A tyrosine sits on a helix at the heart of this site on the Deinococcus acyl-CoA-binding protein, with a lysine next door and a second tyrosine one turn away. The binder is a nanobody, and both chains are numbered sequentially, without an antibody numbering scheme.

Target: MTPFEQAQLDVKTLTRKPGVPELLQLYALYKQGSLGDVQGDRPRGFDLAGGAKFDAWAALSGTPPEQAQEEYVALVMKLRAAELSVMD

Starting nanobody: QVQLQESGGGLVQAGGSLRLSCAASGSILNINDSDWDRQAPGKQRELVATILLFDFTLYADSVKGRFTISRDNAKNTVYLQMNSLKPEDTAVYYCNADALVRGELGEDYWGQGTQVTVSS

Modelled complex:
């Protein structure tokens, strides 16, 4: 299993819910690492939350997918470290 | 191969309710996030509801308070409970899932859509 695949499973083992900015960044890095640059137009007629997903992914445009995968892994490790600090 | 199958659409009177289901099948290790989109004739496709990690949910303003997205990870199924339906909710509803299959990069998977028609 690749580090990127493992991180997608590991993030679900967190017992504390990440904040909204971290959830959007996880979403965006996952999408950029998996699919590359966002396609299509920013959603119209629209609540801020739907635009926030698009904008988070679009902000990563041009990032090589492999780099986005590494950043995803790093963010998951950071979140896990905050919980694992009470373990050896 | 991952396949998504929507169900639960149909004809309903204004003020009524429908529950859409989106069942994912295939060799799936994980589903990261899921969306419901809709497209009315002659209109652009719009995001209706999304569910992210930790069941964090987001809704279009036009459906907030009336629609609820949820999922059952044991069944790889995402739901959209639609209450207090209005004629302007008439559209084809599409589900999406970003699914992890071992040895592959994640992909967006889409269903074929289910028609919802709300009569006045």
């Amino acid at each position: 299993m690749t580090p990127f695949e493992q991180a997608q499973l590991d993030v679900k083992t967190l017992t504390r819910k990440p904040g909204v900015p971290e959830l959007l960044q996880l979403y965006a890095l996952y999408k950029q690492g998996s699919l590359g640059d966002v396609q299509g137009d920013r959603p119209r007629g629209f609540d801020l939350a739907g635009g926030a997903k698009f904008d988070a992914w679009a902000a990563l445009s041009g990032t090589p997918p492999e780099q986005a995968q590494e950043e995803y892994v790093a963010l998951v490790m950071k979140l896990r470290a905050a919980e694992l600090s009470v373990m050896d | 191969q991952v396949q998504l199958q929507e169900s639960g659409g149909g004809l309903v009177q204004a003020g009524g309710s429908l529950r859409l289901s989106c069942a994912a099948s295939g060799s799936i290790l994980n589903i990261n996030d899921s969306d419901w989109d809709r497209q009315a004739p002659g209109k652009q496709r719009e995001l209706v509801a999304t569910i992210l990690l930790f069941d964090f949910t987001l809704y279009a303003d036009s459906v907030k308070g009336r629609f609820t997205i949820s999922r059952d990870n044991a069944k790889n199924t995402v739901y959209l409970q639609m209450n207090s339906l209005k004629p302007e909710d008439t559209a084809v509803y599409y589900c999406n899932a970003d699914a992890l299959v071992r040895g592959e990069l994640g992909e967006d998977y889409w269903g074929q859509g289910t028609q919802v028609t709300v009569s006045s």

Every structure and binding effect here is computed, not measured. Mutations are always in the nanobody, and each variant is compared with the template, the best design so far.

## Variant 1

Q: Is L58V, in CDR2, a predicted gain-of-affinity substitution?

A: No, predicted affinity is about unchanged, and the template stays. Leucine rests against target A49, whereas the shorter valine meets target F46 and G50, apparently trading one nonpolar contact for another.

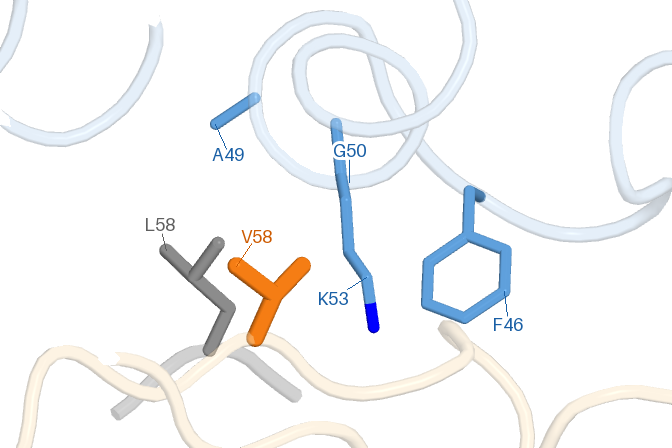
L58V beside target F46, A49 and G50, with the old side chain gray, the new one orange and target residues blue. The close-ups each come from a single predicted structure, whose polar contacts are dashed; only those that persist from model to model count as bonds in the text.

## Variant 2

Q: Sort E104K, in CDR3, by predicted binding: stronger, weaker or no change.

A: Essentially no change, so it is not kept. Both side chains only graze target E5, which may be why reversing the charge matters little.

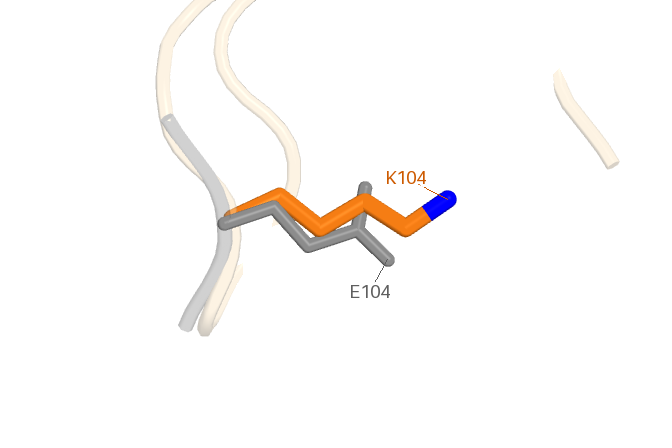
E104K, with no target residue near enough to draw.

## Variant 3

Q: Up, down or flat: predicted binding after D33A, V101P and E104R?

A: Flat, leaving the template in place. In CDR1, A33 keeps the contact with target Y27 but gives up aspartate's salt bridge to target K53. Positions 101 and 104 remain marginal. The bridge may be dispensable, or a new one between nanobody K64 and target D47 may compensate.

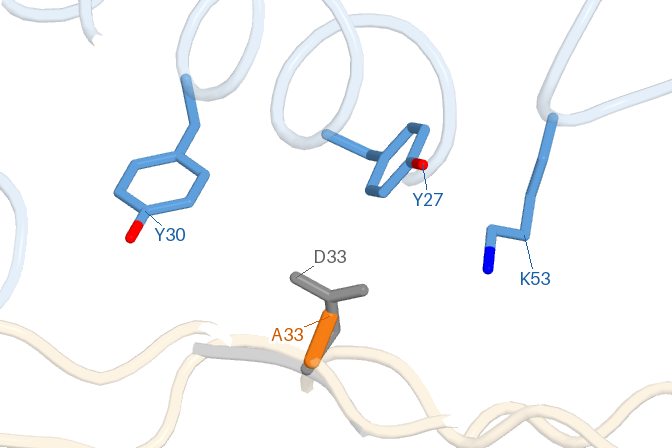
D33A near target Y27, Y30 and K53.

## Variant 4

Q: Do F54Y and L58F together raise predicted affinity?

A: No, it stays about level, and neither is kept. Y54 still lies against target K17 and P18 and adds hydrogen bonds to the backbone of target V11 and L14. F58 meets target A49 as leucine does. Lost polar contacts at nanobody N32 and D33 may offset any gain.

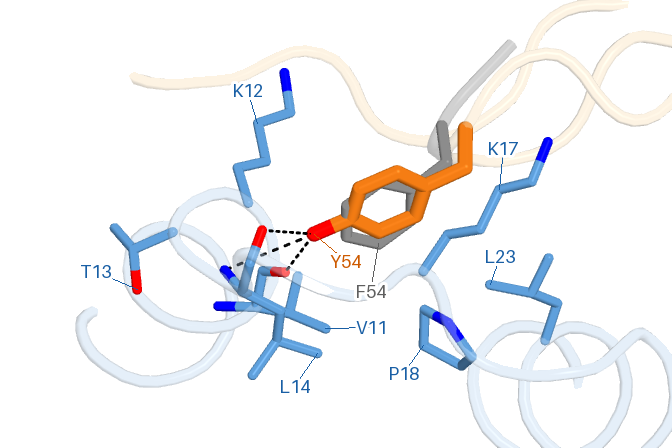
F54Y among target V11, L14, K17 and P18.

## Variant 5

Q: Stronger, weaker or no change: which prediction fits L100S?

A: Stronger, and this becomes the template. In CDR3, leucine presses against target E5 and Q8, while serine hydrogen-bonds to Q8. A small polar group plausibly suits these polar neighbors better. CDR1 contacts also shift, with nanobody L29 now reaching target E5 and L9.

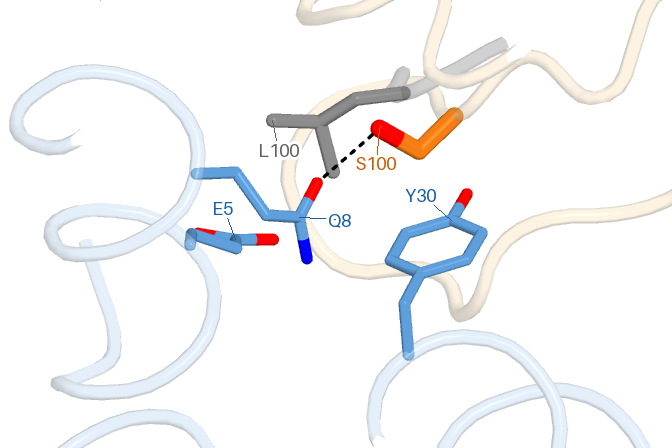
L100S beside target E5, Q8 and Y30.

## Variant 6

Q: Does T50I send predicted binding up, down or nowhere?

A: Down, so T50 stays. This CDR2 threonine hydrogen-bonds to target K53. Isoleucine touches target F46 and K53 but has no hydroxyl, which probably deprives the lysine's charged tip of a partner.

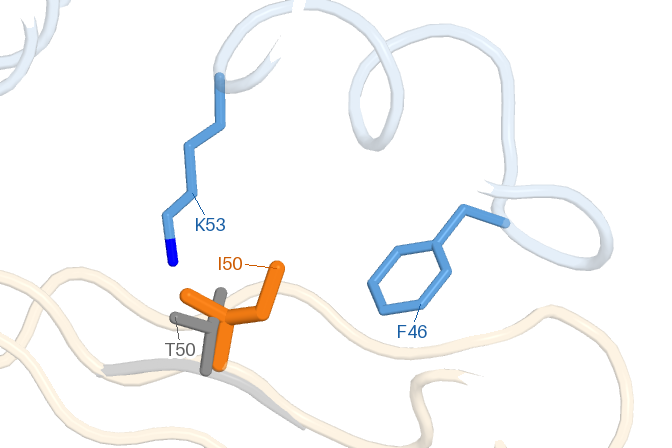
T50I next to target F46 and K53.

## Variant 7

Q: Is L29F with E107R expected to gain affinity?

A: Yes, predicted affinity improves, and both carry forward. F29 keeps leucine's contacts with target E5 and L9 and extends to M1, while position 107 only skims target L35 before and after. Broader packing is a plausible cause, though neither mutation is tested alone. Nanobody S100 loses its hydrogen bond to target Q8.

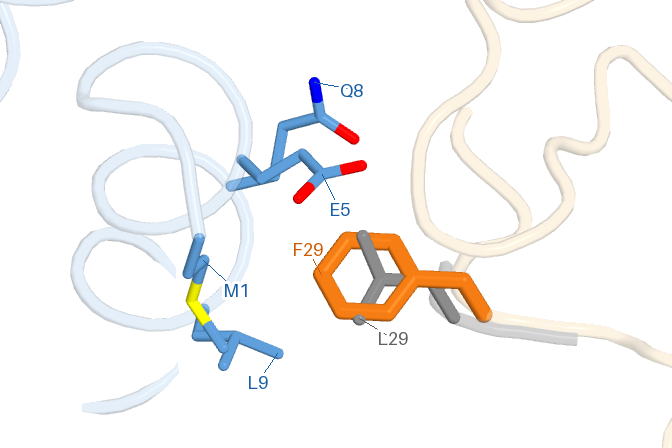
L29F against target M1, E5 and L9.

## Variant 8

Q: Sort L105Y by modelled binding: stronger, weaker or no change.

A: Weaker, so L105 stays. This CDR3 leucine nestles against target F4 and S34, but tyrosine retains only S34. The longer, rigid ring seems a poorer fit beside F4.

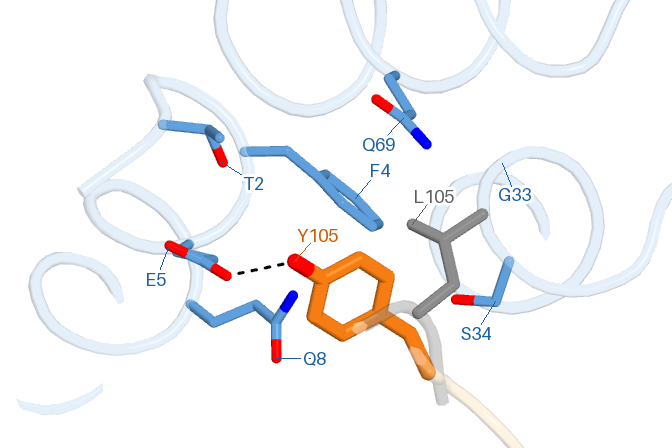
L105Y near target F4 and S34.

## Variant 9

Q: Up, down or flat: computed binding after N32E, D33A and D98L?

A: Up, and all three enter the template. E32 keeps the contact with target Y30 and reaches target Y72, forming a hydrogen bond. A33 still meets target Y27. L98 gives up aspartate's hydrogen bond to Y30 and salt bridge to target K31, and instead lies against Y27, Y30 and K31. This aromatic patch may prefer nonpolar cover, but the credit cannot be divided.

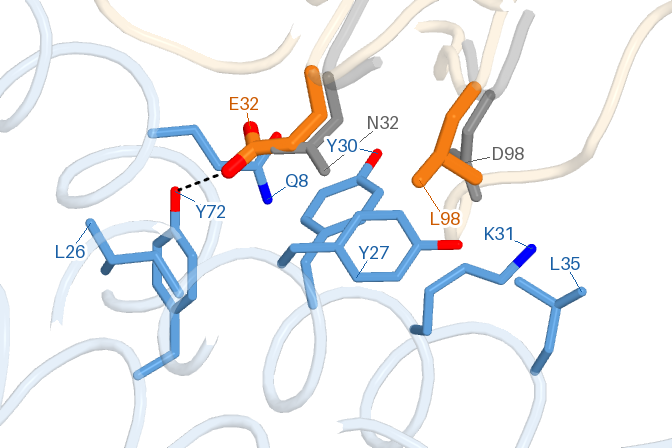
D98L and N32E around target Y27, Y30, K31 and Y72.

## Variant 10

Q: Are F54Y and E104L a predicted gain in affinity?

A: No, the prediction hardly moves, and the template stands. Y54 hydrogen-bonds to the backbone of target V11, K12 and L14 but loses phenylalanine's contact with target L23. Position 104 stays peripheral. The new bonds may merely repay the cost of stripping water from the hydroxyl.

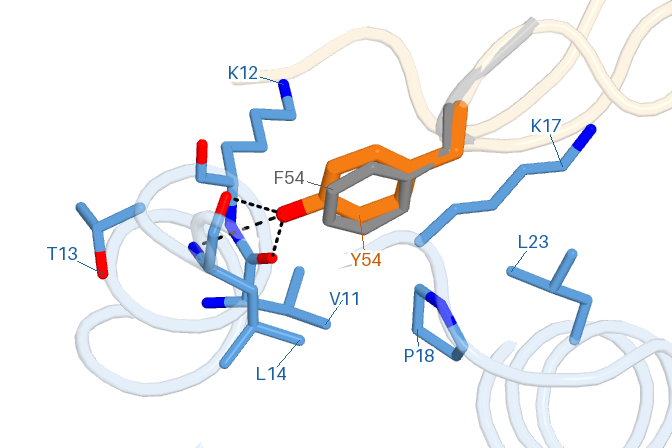
F54Y beside target V11, K12, L14 and L23.

## Variant 11

Q: Which predicted bin takes F29S, E32N and L98D: stronger, weaker or no change?

A: Much weaker, and all are dropped. S29 loses target M1 and E5 and scarcely reaches L9. N32 lets go of target Y72, and D98 regains the salt bridge to target K31 but loses Y27. That bridge evidently cannot make up for the combined losses.

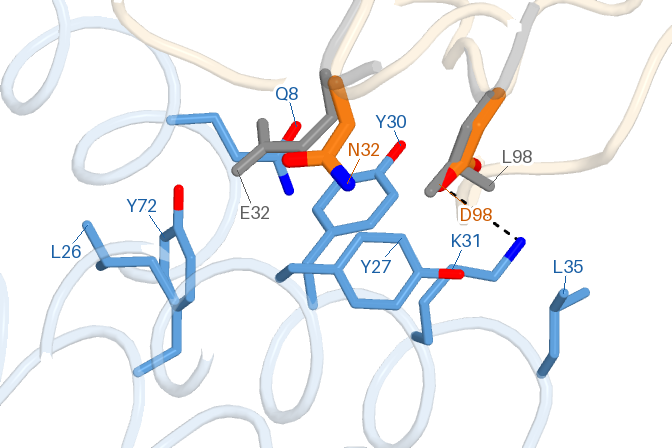
L98D and E32N near target Y27, Y30, K31 and Y72.

## Variant 12

Q: Up, down or flat: expected binding after I31P, in CDR1?

A: Down, so I31 remains. Its backbone hydrogen bond to target K12 disappears with proline, which lacks an amide hydrogen and restricts loop shape. Nanobody F29 also loses target E5 and L9, suggesting that the disturbance spreads along the loop.

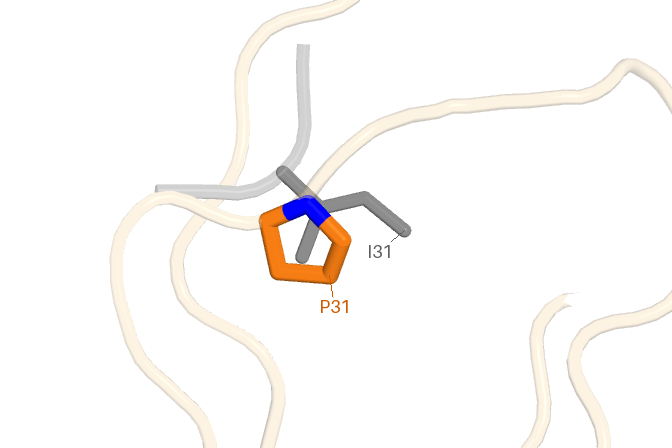
I31P, with no target residue within drawing range.

## Variant 13

Q: Do L53F, L58Y and G106E improve predicted affinity?

A: No, it falls sharply, and none is kept. In the template, L53 touches target V11, L58 touches target A49, and G106 brushes target Y30, S34 and L35. All three replacements are larger, so crowding is possible, but the variant yields no reliable bound structure whose contacts could explain the drop.

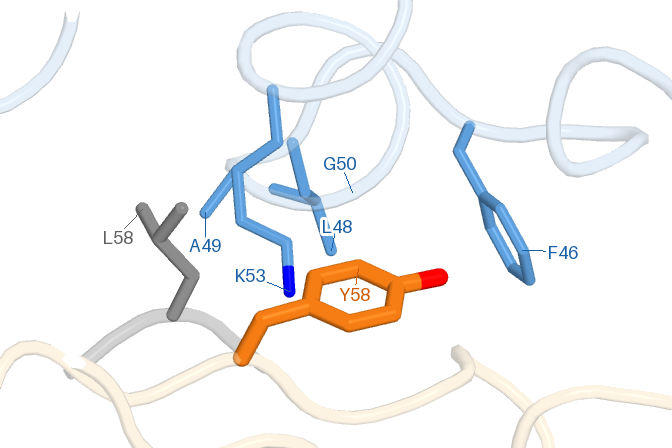
L58Y near target F46, A49 and K53.

## Variant 14

Q: Sort A99M with R102P by predicted binding: stronger, weaker or no change.

A: Weaker, so the template holds. Position 99 only grazes target Y30 either way. P102 forfeits arginine's salt bridge to target E5 and its contact with M1, a plausible cost, and nanobody I31 loses its bond to target K12.

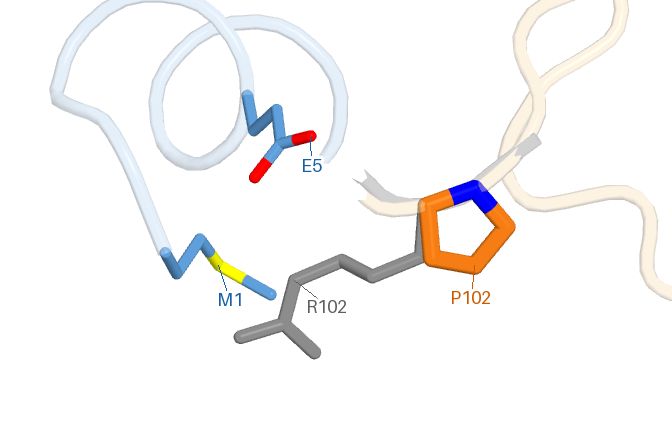
R102P beside target M1 and E5.

## Variant 15

Q: Up, down or flat: modelled binding after F56M, S100L and D108Y?

A: Far down, and none carries forward. M56 preserves phenylalanine's contacts with target V20, L23 and L24. L100 puts a greasy group against target E5, where serine stands clear, and Y108 exchanges a salt bridge with target K31 for contact with L35. Either of those two changes could hurt, though neither is isolated here.

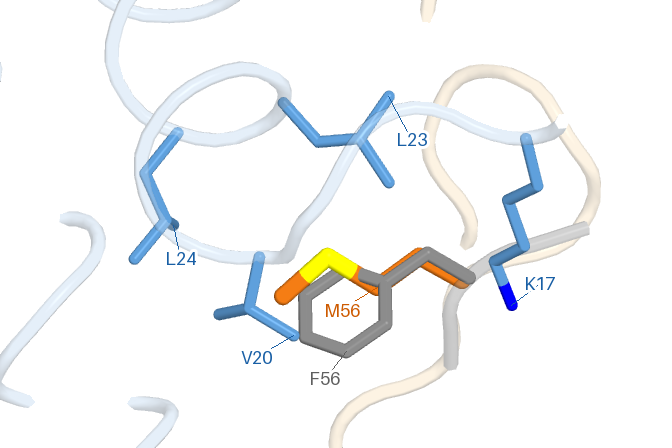
F56M against target V20, L23 and L24.

## Variant 16

Q: Is L52I with S100F a predicted gain-of-affinity pair?

A: No, predicted affinity drops steeply, and the template stays. I52 keeps target Y27 and adds L23. F100 meets target F4, E5, Q8 and Y30, where serine makes little contact. Yet nanobody L105 loses F4 and I31 loses its bond to target K12, so the ring may be displacing its neighbors.

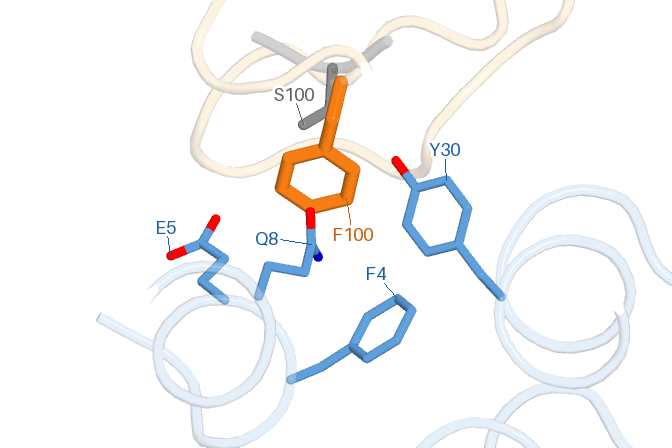
S100F among target F4, E5, Q8 and Y30.

## Variant 17

Q: Stronger, weaker or no change: what is predicted for S100Y, E104T and G106Y?

A: Weaker, so none is adopted. Y100 hydrogen-bonds to target E5, T104 makes no lasting contact, and Y106 goes beyond glycine's light touch to meet target F4, Y30 and S34 and bond to Q8. However, backbone bonds from nanobody I31 to target K12 and nanobody G103 to E5 vanish. The added bulk may unseat the loops.

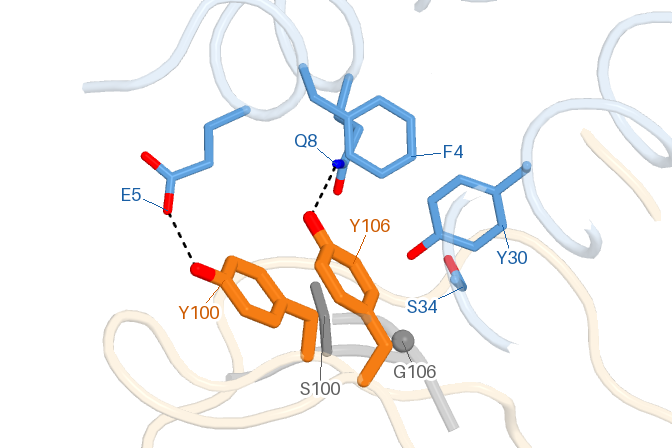
G106Y and S100Y around target F4, E5, Q8, Y30 and S34.

## Variant 18

Q: Up, down or flat: predicted binding after F29S, L53K and F56L?

A: Down, and the template is retained. S29 gives up the packing on target M1, E5 and L9, lysine at 53 loosens the contact with target V11, and L56 keeps target V20 and L23 but loses L24. Thinner nonpolar coverage is a likely shared cause.

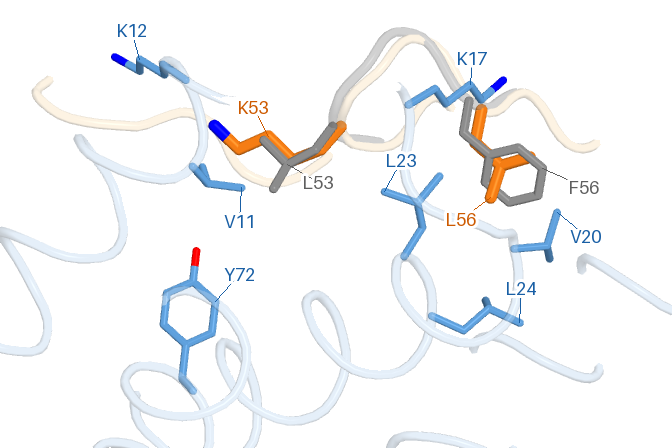
F56L and L53K near target V11, V20, L23 and L24.

## What the target wants

The best design is variant 9, which carries L29F, N32E, D33A, D98L, L100S and E107R and is predicted to bind far better than the start, with a confidently modelled interface.

Final nanobody: QVQLQESGGGLVQAGGSLRLSCAASGSIFNIEASDWDRQAPGKQRELVATILLFDFTLYADSVKGRFTISRDNAKNTVYLQMNSLKPEDTAVYYCNALASVRGELGRDYWGQGTQVTVSS

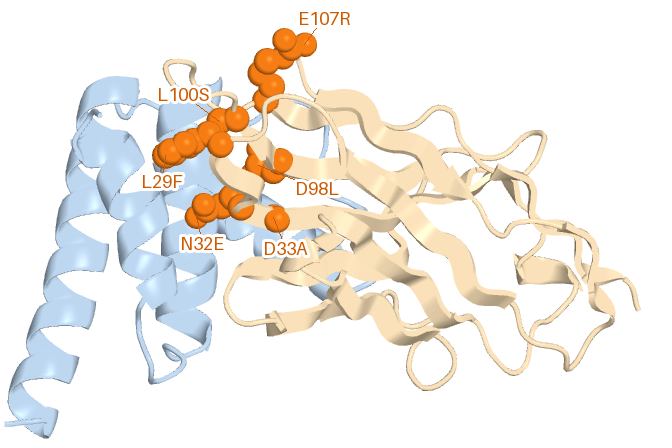
The final complex, with the target pale blue, the nanobody pale orange and side chains that differ from the start as orange spheres.

The predictions favor well-fitted nonpolar side chains: F29 on target M1 and L9, L98 on target Y27 and Y30, L105 on target F4, and L53, F54 and F56 along the target surface from V11 to L24. The favored design pairs these with polar contacts: nanobody E32 with target Y72, D35 and T50 with target K53, R102 with target E5, D108 with target K31, and the I31 backbone with target K12. Many of these preferences rest on grouped mutations or contacts alone.

Nanobody position 100 does best small and polar, while 104 tolerates varied chemistry. The predictions argue against proline at 31, isoleucine at 50 and tyrosine at 105 and, less directly, against serine at 29, proline at 102 and bulk at 100 or 106. Extra contacts are not favored when they come at the expense of those that hold the loops in place.